Redesigning an antibody against a LysM domain

A tryptophan on a short helix is the landmark of this site on the LysM peptidoglycan-binding domain-containing protein of Aedoeadaptatus acetigenes. Beside it lie a second helix, bearing arginine, isoleucine and histidine, and loops rich in aspartate. The binder was an antibody Fv, and all structures and changes in binding described here were computed, not measured.

Target sequence: MGTTVPKSMETYQVREEYCVKPGDTLWSIASSYANEGDDLRLMIHRMVEANGLKDDCTLKPGETIYVVLEERELRSN

Starting antibody: VH: QVQLQESGPGLVKPSQTLSLTCTVSGGSISDDDYDYSWIRQPPGKGLEWIGVIFPSGATMYSPSLKSRVSISWDTSKNQFSLKLSSVTPADTAVYYCARNDEELKGFPFAYWGQGTMVTVSS VL: QSALTQPPSVSGTPGQSVTISCAGANNDVGGLNYLSWYQQLPGTAPKLMIYKVSNRPSGIPDRFSGSKSGNTASLTISGLQAEDEADYYCASVDITEGLVFGTGTKLTVL

Numbering is sequential along each chain. Residues marked heavy or light are the antibody's, and all others are the target's. At the start, heavy W49, M60 and F107 and light V93 and L99 surrounded W27, while heavy D35 formed a salt bridge with R41.

Trial 1 made the substitutions heavy P55→A + light G98→L. The proline had rested against H45, and the glycine had grazed W27. Predicted affinity fell sharply, with no reliable binding pose. Leucine may have crowded the tryptophan, or CDR-H2 may have missed its rigid proline.

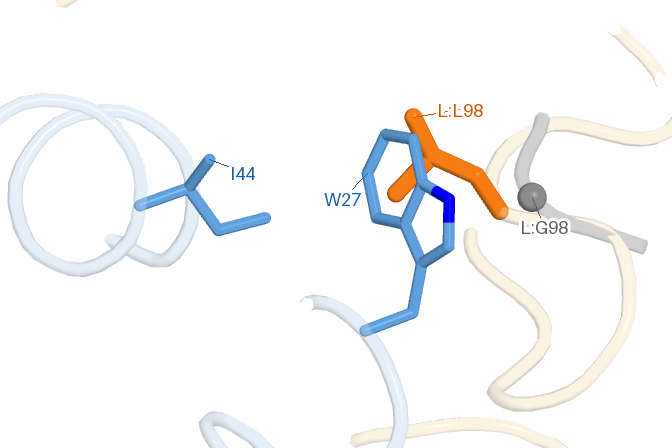
Light G98→L overlaid on the earlier pose near W27 and I44, with the old side chain gray, the new one orange and target residues blue. Dashes in these pictures mark polar contacts in a single prediction; the text follows the consensus of the predictions, so the two can differ.

Trial 2 combined heavy D33→R + light G31→N + light P57→L. Only the aspartate had reached the target, brushing R41. Predicted affinity rose, and this became the best design so far. Heavy R33 made a backbone hydrogen bond to R41, the new light residues made no lasting contact, and light V29 let go of S31 and L40. Shedding negative charge may have suited this acidic target, but no substitution was tested alone.

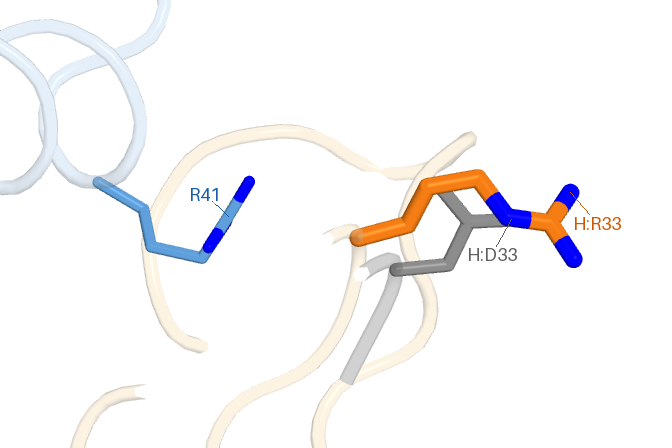
Heavy D33→R beside R41.

Trial 3 tried heavy T59→I + heavy E102→H + heavy G106→Q. The threonine had hydrogen-bonded to the backbone of D55, the glutamate had skimmed D39, and the glycine had made a backbone hydrogen bond to D39. Predicted affinity dropped steeply, and no pose was convincing. Isoleucine's lack of a hydroxyl for D55 is one possible cause.

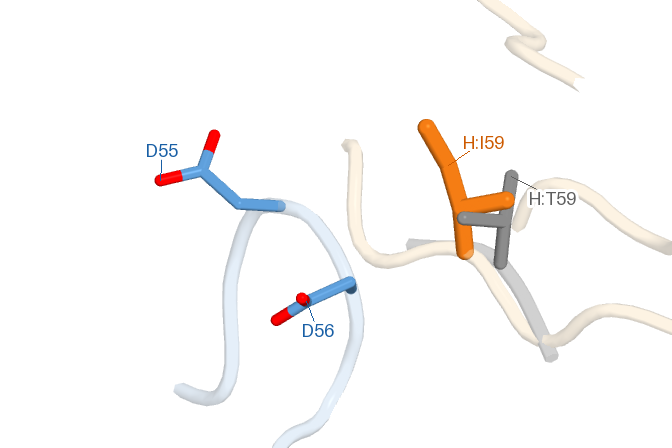
Heavy T59→I with D55 and D56.

In trial 4, heavy Y34→F + heavy G106→D + light G98→D replaced residues that had, respectively, brushed R41, bonded to D39 and grazed W27. The result was a large fall in predicted affinity, without a dependable pose. A charge beside the tryptophan ring could have been costly, though the substitutions cannot be separated.

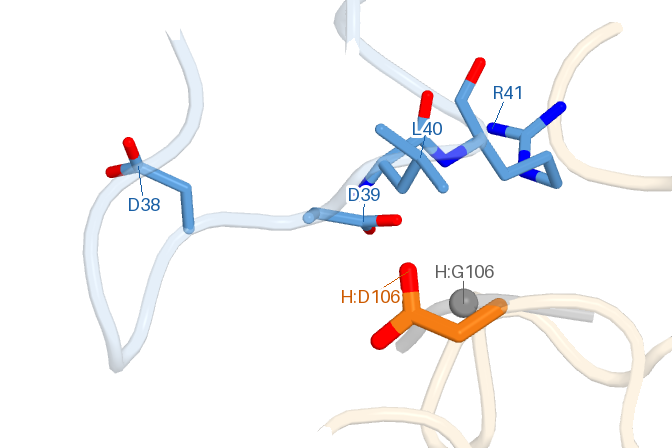
Heavy G106→D overlaid on the earlier pose near D38, D39, L40 and R41.

Trial 5 brought heavy K105→H + heavy F107→D + light N31→G. The lysine had bonded to the G37 backbone and lain against D39, the phenylalanine had nestled among W27, R41 and I44, and the asparagine had no steady partner. Predicted affinity plunged, and the model settled on no pose. Aspartate was probably a poor substitute for a ring in that largely hydrophobic spot.

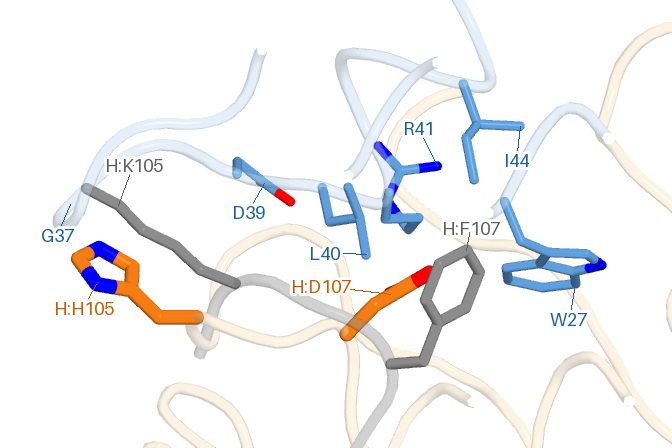
Heavy F107→D + heavy K105→H overlaid on the earlier pose near W27, D39, R41 and I44.

Trial 6 paired heavy D32→S + light I95→T. The aspartate had just reached H45, while the isoleucine had leaned on S28 and made a backbone hydrogen bond to T25. Predicted affinity held about level, and the pair was not kept. The new residues made the same contacts, suggesting that neither original side chain was essential.

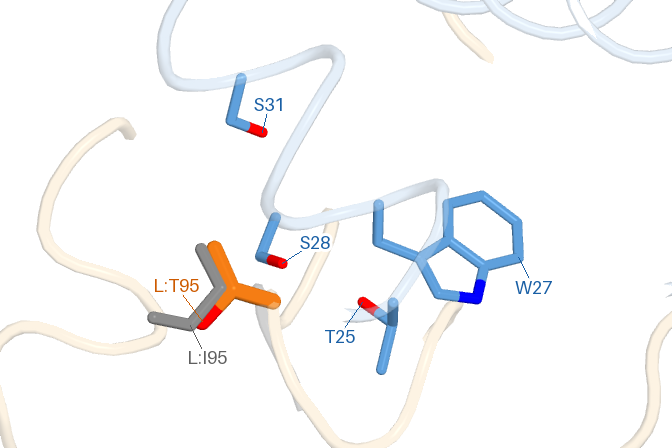
Light I95→T with T25, W27, S28 and S31.

Trial 7 tested heavy P55→S + heavy K105→R + heavy F107→H, at residues that had contacted H45, the G37–D39 loop and the W27 patch, respectively. Predicted affinity fell a long way. Heavy R105 formed a salt bridge with D39, but heavy S55 lost H45, and heavy H107 lay against R41 and H45, away from W27. Heavy W49 also left W27, and light Y34 lost its bond to D38. The salt bridge apparently could not repay the looser packing.

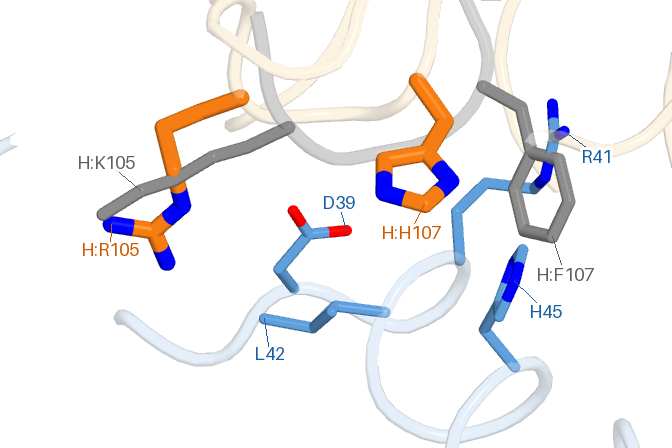
Heavy F107→H + heavy K105→R near D39, R41 and H45, with the old binder overlaid on the new pose.

Trial 8 introduced heavy D32→N + light I95→M + light G98→K, where the old residues had lightly touched H45, engaged T25 and S28, and grazed W27. Predicted affinity collapsed, leaving no credible pose. Every replacement of light G98 had now accompanied a large loss, hinting at little room there.

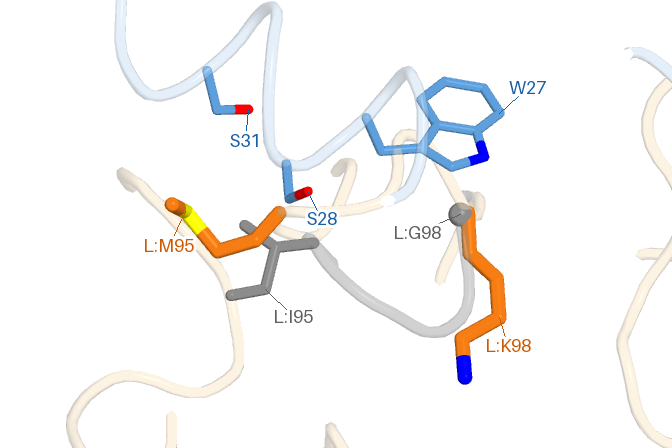
Light I95→M + light G98→K overlaid on the earlier pose near W27, S28 and S31.

Trial 9 made heavy N100→R + light I95→F + light L99→P. The asparagine had skimmed R41, the isoleucine had met T25 and S28, and the leucine had pressed on W27. A steep fall in predicted affinity followed, with no trustworthy pose. Proline may have distorted CDR-L3, and arginine may have repelled R41.

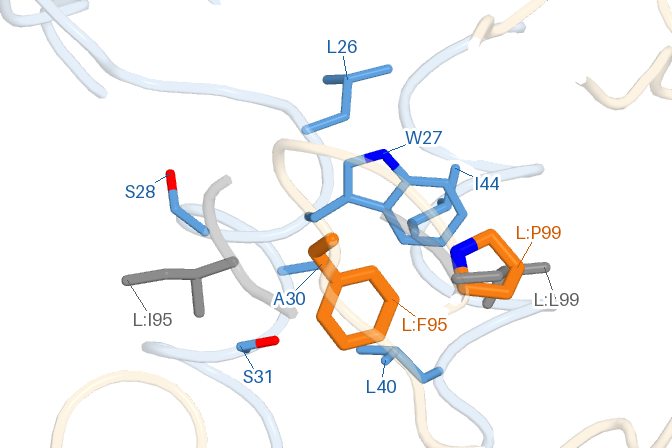
Light I95→F + light L99→P overlaid on the earlier pose near W27, S28, S31 and L40.

In trial 10, heavy R33→N + heavy K105→G + heavy G106→D altered residues hydrogen-bonded to R41, G37 and D39, respectively. Predicted affinity was far lower, and the pose was unresolved. Removing positive charges while adding a negative one plausibly hurt beside the acidic loop.

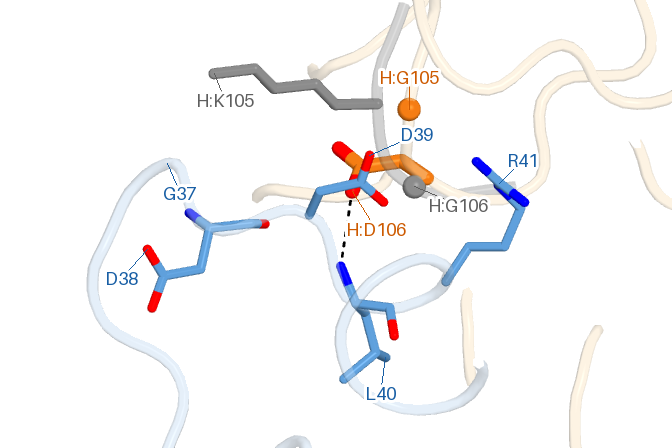
Heavy G106→D + heavy K105→G near G37, D38, D39 and R41.

Trial 11 combined heavy P55→I + heavy F107→D + light L99→T. The proline had covered H45, and the other two had flanked W27. Predicted affinity fell heavily, with no firm pose. Putting polar side chains around the tryptophan seems the likeliest cause.

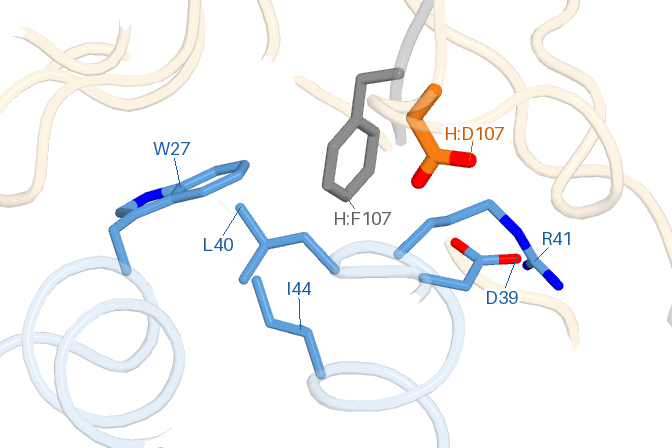
Heavy F107→D overlaid on the earlier pose near W27, L40, R41 and I44.

Trial 12 tried heavy F54→Y + heavy A58→S + heavy M60→V. The phenylalanine had sat on I44, the alanine had skirted V48, L53, D55 and C57, and the methionine had reached L26, W27 and C57. Predicted affinity sank a long way, and no reliable pose emerged. Added hydroxyls and a shorter side chain may have spoiled a close nonpolar fit.

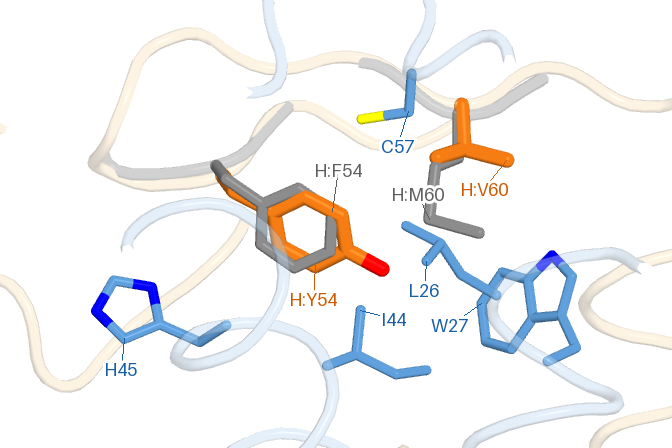
Heavy M60→V + heavy F54→Y overlaid on the earlier pose near L26, W27, I44 and C57.

Trial 13 paired heavy P55→S + heavy G57→R, whose old residues had rested on H45 and brushed D55. Again predicted affinity fell sharply, without a settled pose. The CDR-H2 turn may depend on proline and glycine for its shape.

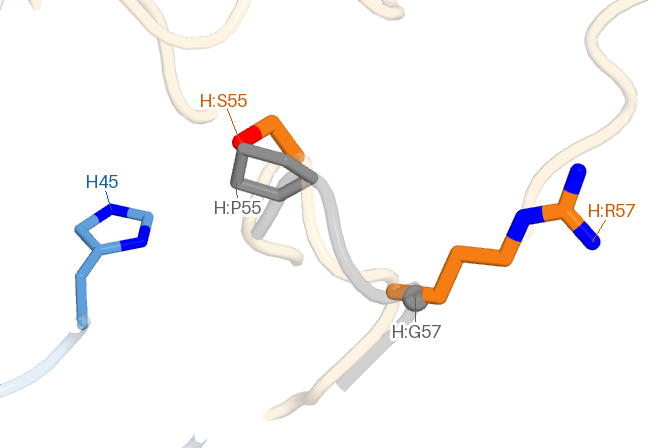
Heavy G57→R + heavy P55→S near H45.

Trial 14 tested heavy F54→L + heavy N100→I, at residues that had lain on I44 and skimmed R41. Predicted affinity rose, giving a new best design so far. Heavy L54 packed against H45, while heavy I100 still only skimmed R41. Heavy E102 took up packing on R41 as heavy D35 gave it up, and heavy M60 left L26. The smaller leucine may have let the helix sit better, though either substitution could be responsible.

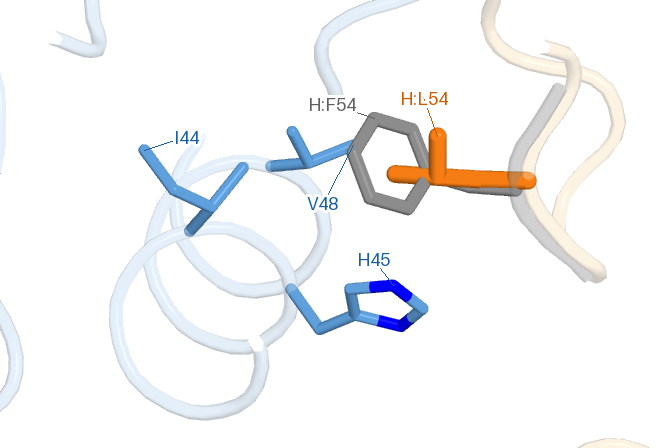
Heavy F54→L with I44, H45 and V48.

Trial 15 made heavy T59→Y + light V93→M. The threonine had held the D55 backbone, and the valine had touched W27 and L40. Predicted affinity dropped greatly. The antibody bound in a different pose, with heavy Y59 against G37, D38 and D39, bonded backbone to backbone with D38 and L40, while light M93 kept only W27. The larger side chains probably did not fit the original arrangement.

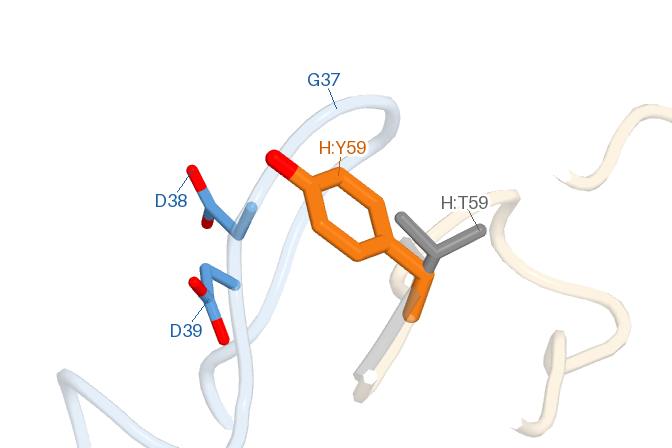
Heavy T59→Y near G37, D38 and D39, with the old binder overlaid on the new pose.

Trial 16 tried heavy L54→K + heavy A58→S, where leucine had packed on H45 and alanine had edged the patch around V48 and L53. The fall in predicted affinity was large, and no pose was convincing. As in trial 12, extra polarity at these positions may have been unwelcome.

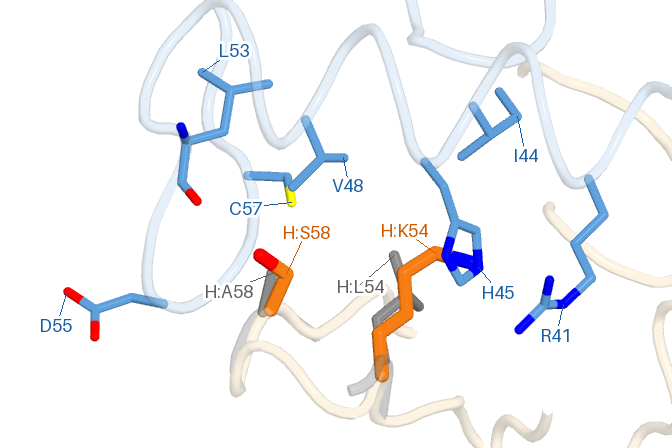
Heavy L54→K + heavy A58→S overlaid on the earlier pose near I44, H45, V48 and L53.

Trial 17 combined heavy E102→D + heavy G106→D + light I95→T. The glutamate had packed on R41, the glycine by now only brushed D39 and R41, and the isoleucine had met T25 and S28. Predicted affinity rose, and the substitutions were kept. Heavy D102 merely grazed D39 and R41, and light T95 preserved the old contacts. Heavy D106 made a backbone hydrogen bond to D39 and bonded to the L40 backbone, perhaps offsetting the like charge of D39. Light K52 gained G37 and took over the D38 backbone bond from light Y34, while heavy D35 packed on R41 again. The losses in trials 4 and 10 may therefore have come from the other substitutions or the earlier background.

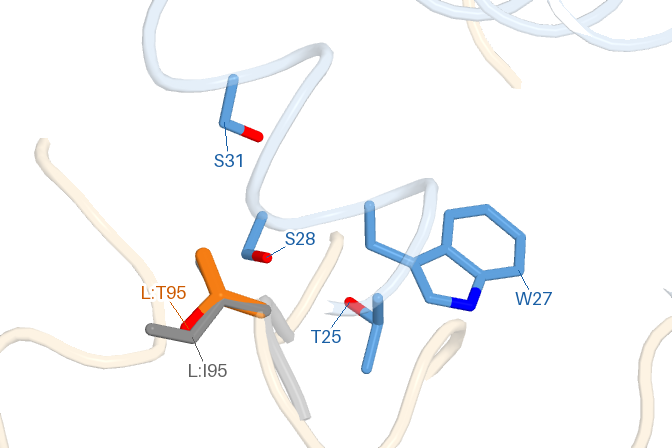
Light I95→T alongside T25, W27, S28 and S31.

That design was the best overall, with a confidently modelled interface and a predicted affinity far above the start. It carried heavy D33→R + F54→L + N100→I + E102→D + G106→D and light G31→N + P57→L + I95→T.

Final antibody: VH: QVQLQESGPGLVKPSQTLSLTCTVSGGSISDDRYDYSWIRQPPGKGLEWIGVILPSGATMYSPSLKSRVSISWDTSKNQFSLKLSSVTPADTAVYYCARIDDELKDFPFAYWGQGTMVTVSS VL: QSALTQPPSVSGTPGQSVTISCAGANNDVGNLNYLSWYQQLPGTAPKLMIYKVSNRLSGIPDRFSGSKSGNTASLTISGLQAEDEADYYCASVDTTEGLVFGTGTKLTVL

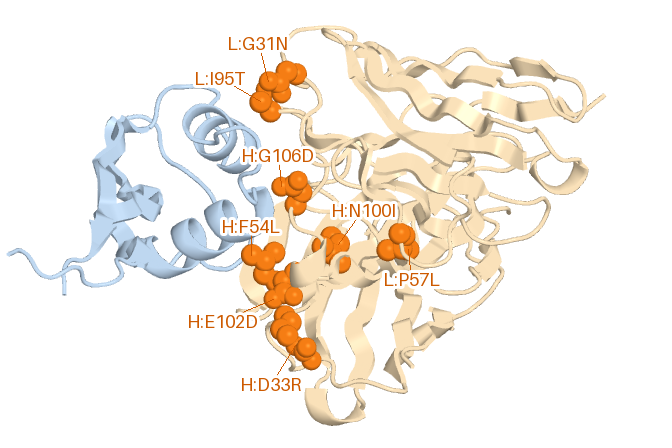
The final complex, with the target pale blue, the antibody pale orange and changed side chains as orange spheres.

The predictions favor a hydrophobic enclosure for W27, L40 and I44, built from heavy F107, W49 and M60 with light V93 and L99. They favor nonpolar heavy L54 and P55 against H45, a small hydroxyl residue at heavy 59 for the D55 backbone, and complementary charges, with heavy D35 at R41 and heavy K66 at D56. The G37–L40 stretch seems best held through backbone hydrogen bonds, here from heavy D106 and light K52, and light 95 accepted isoleucine or threonine. The changes to avoid, although all were tested in combination, appear to be polar replacements for heavy F107, added polarity at heavy 54 or 58, loss of heavy P55, bulk at heavy 59, and a side chain at light 98.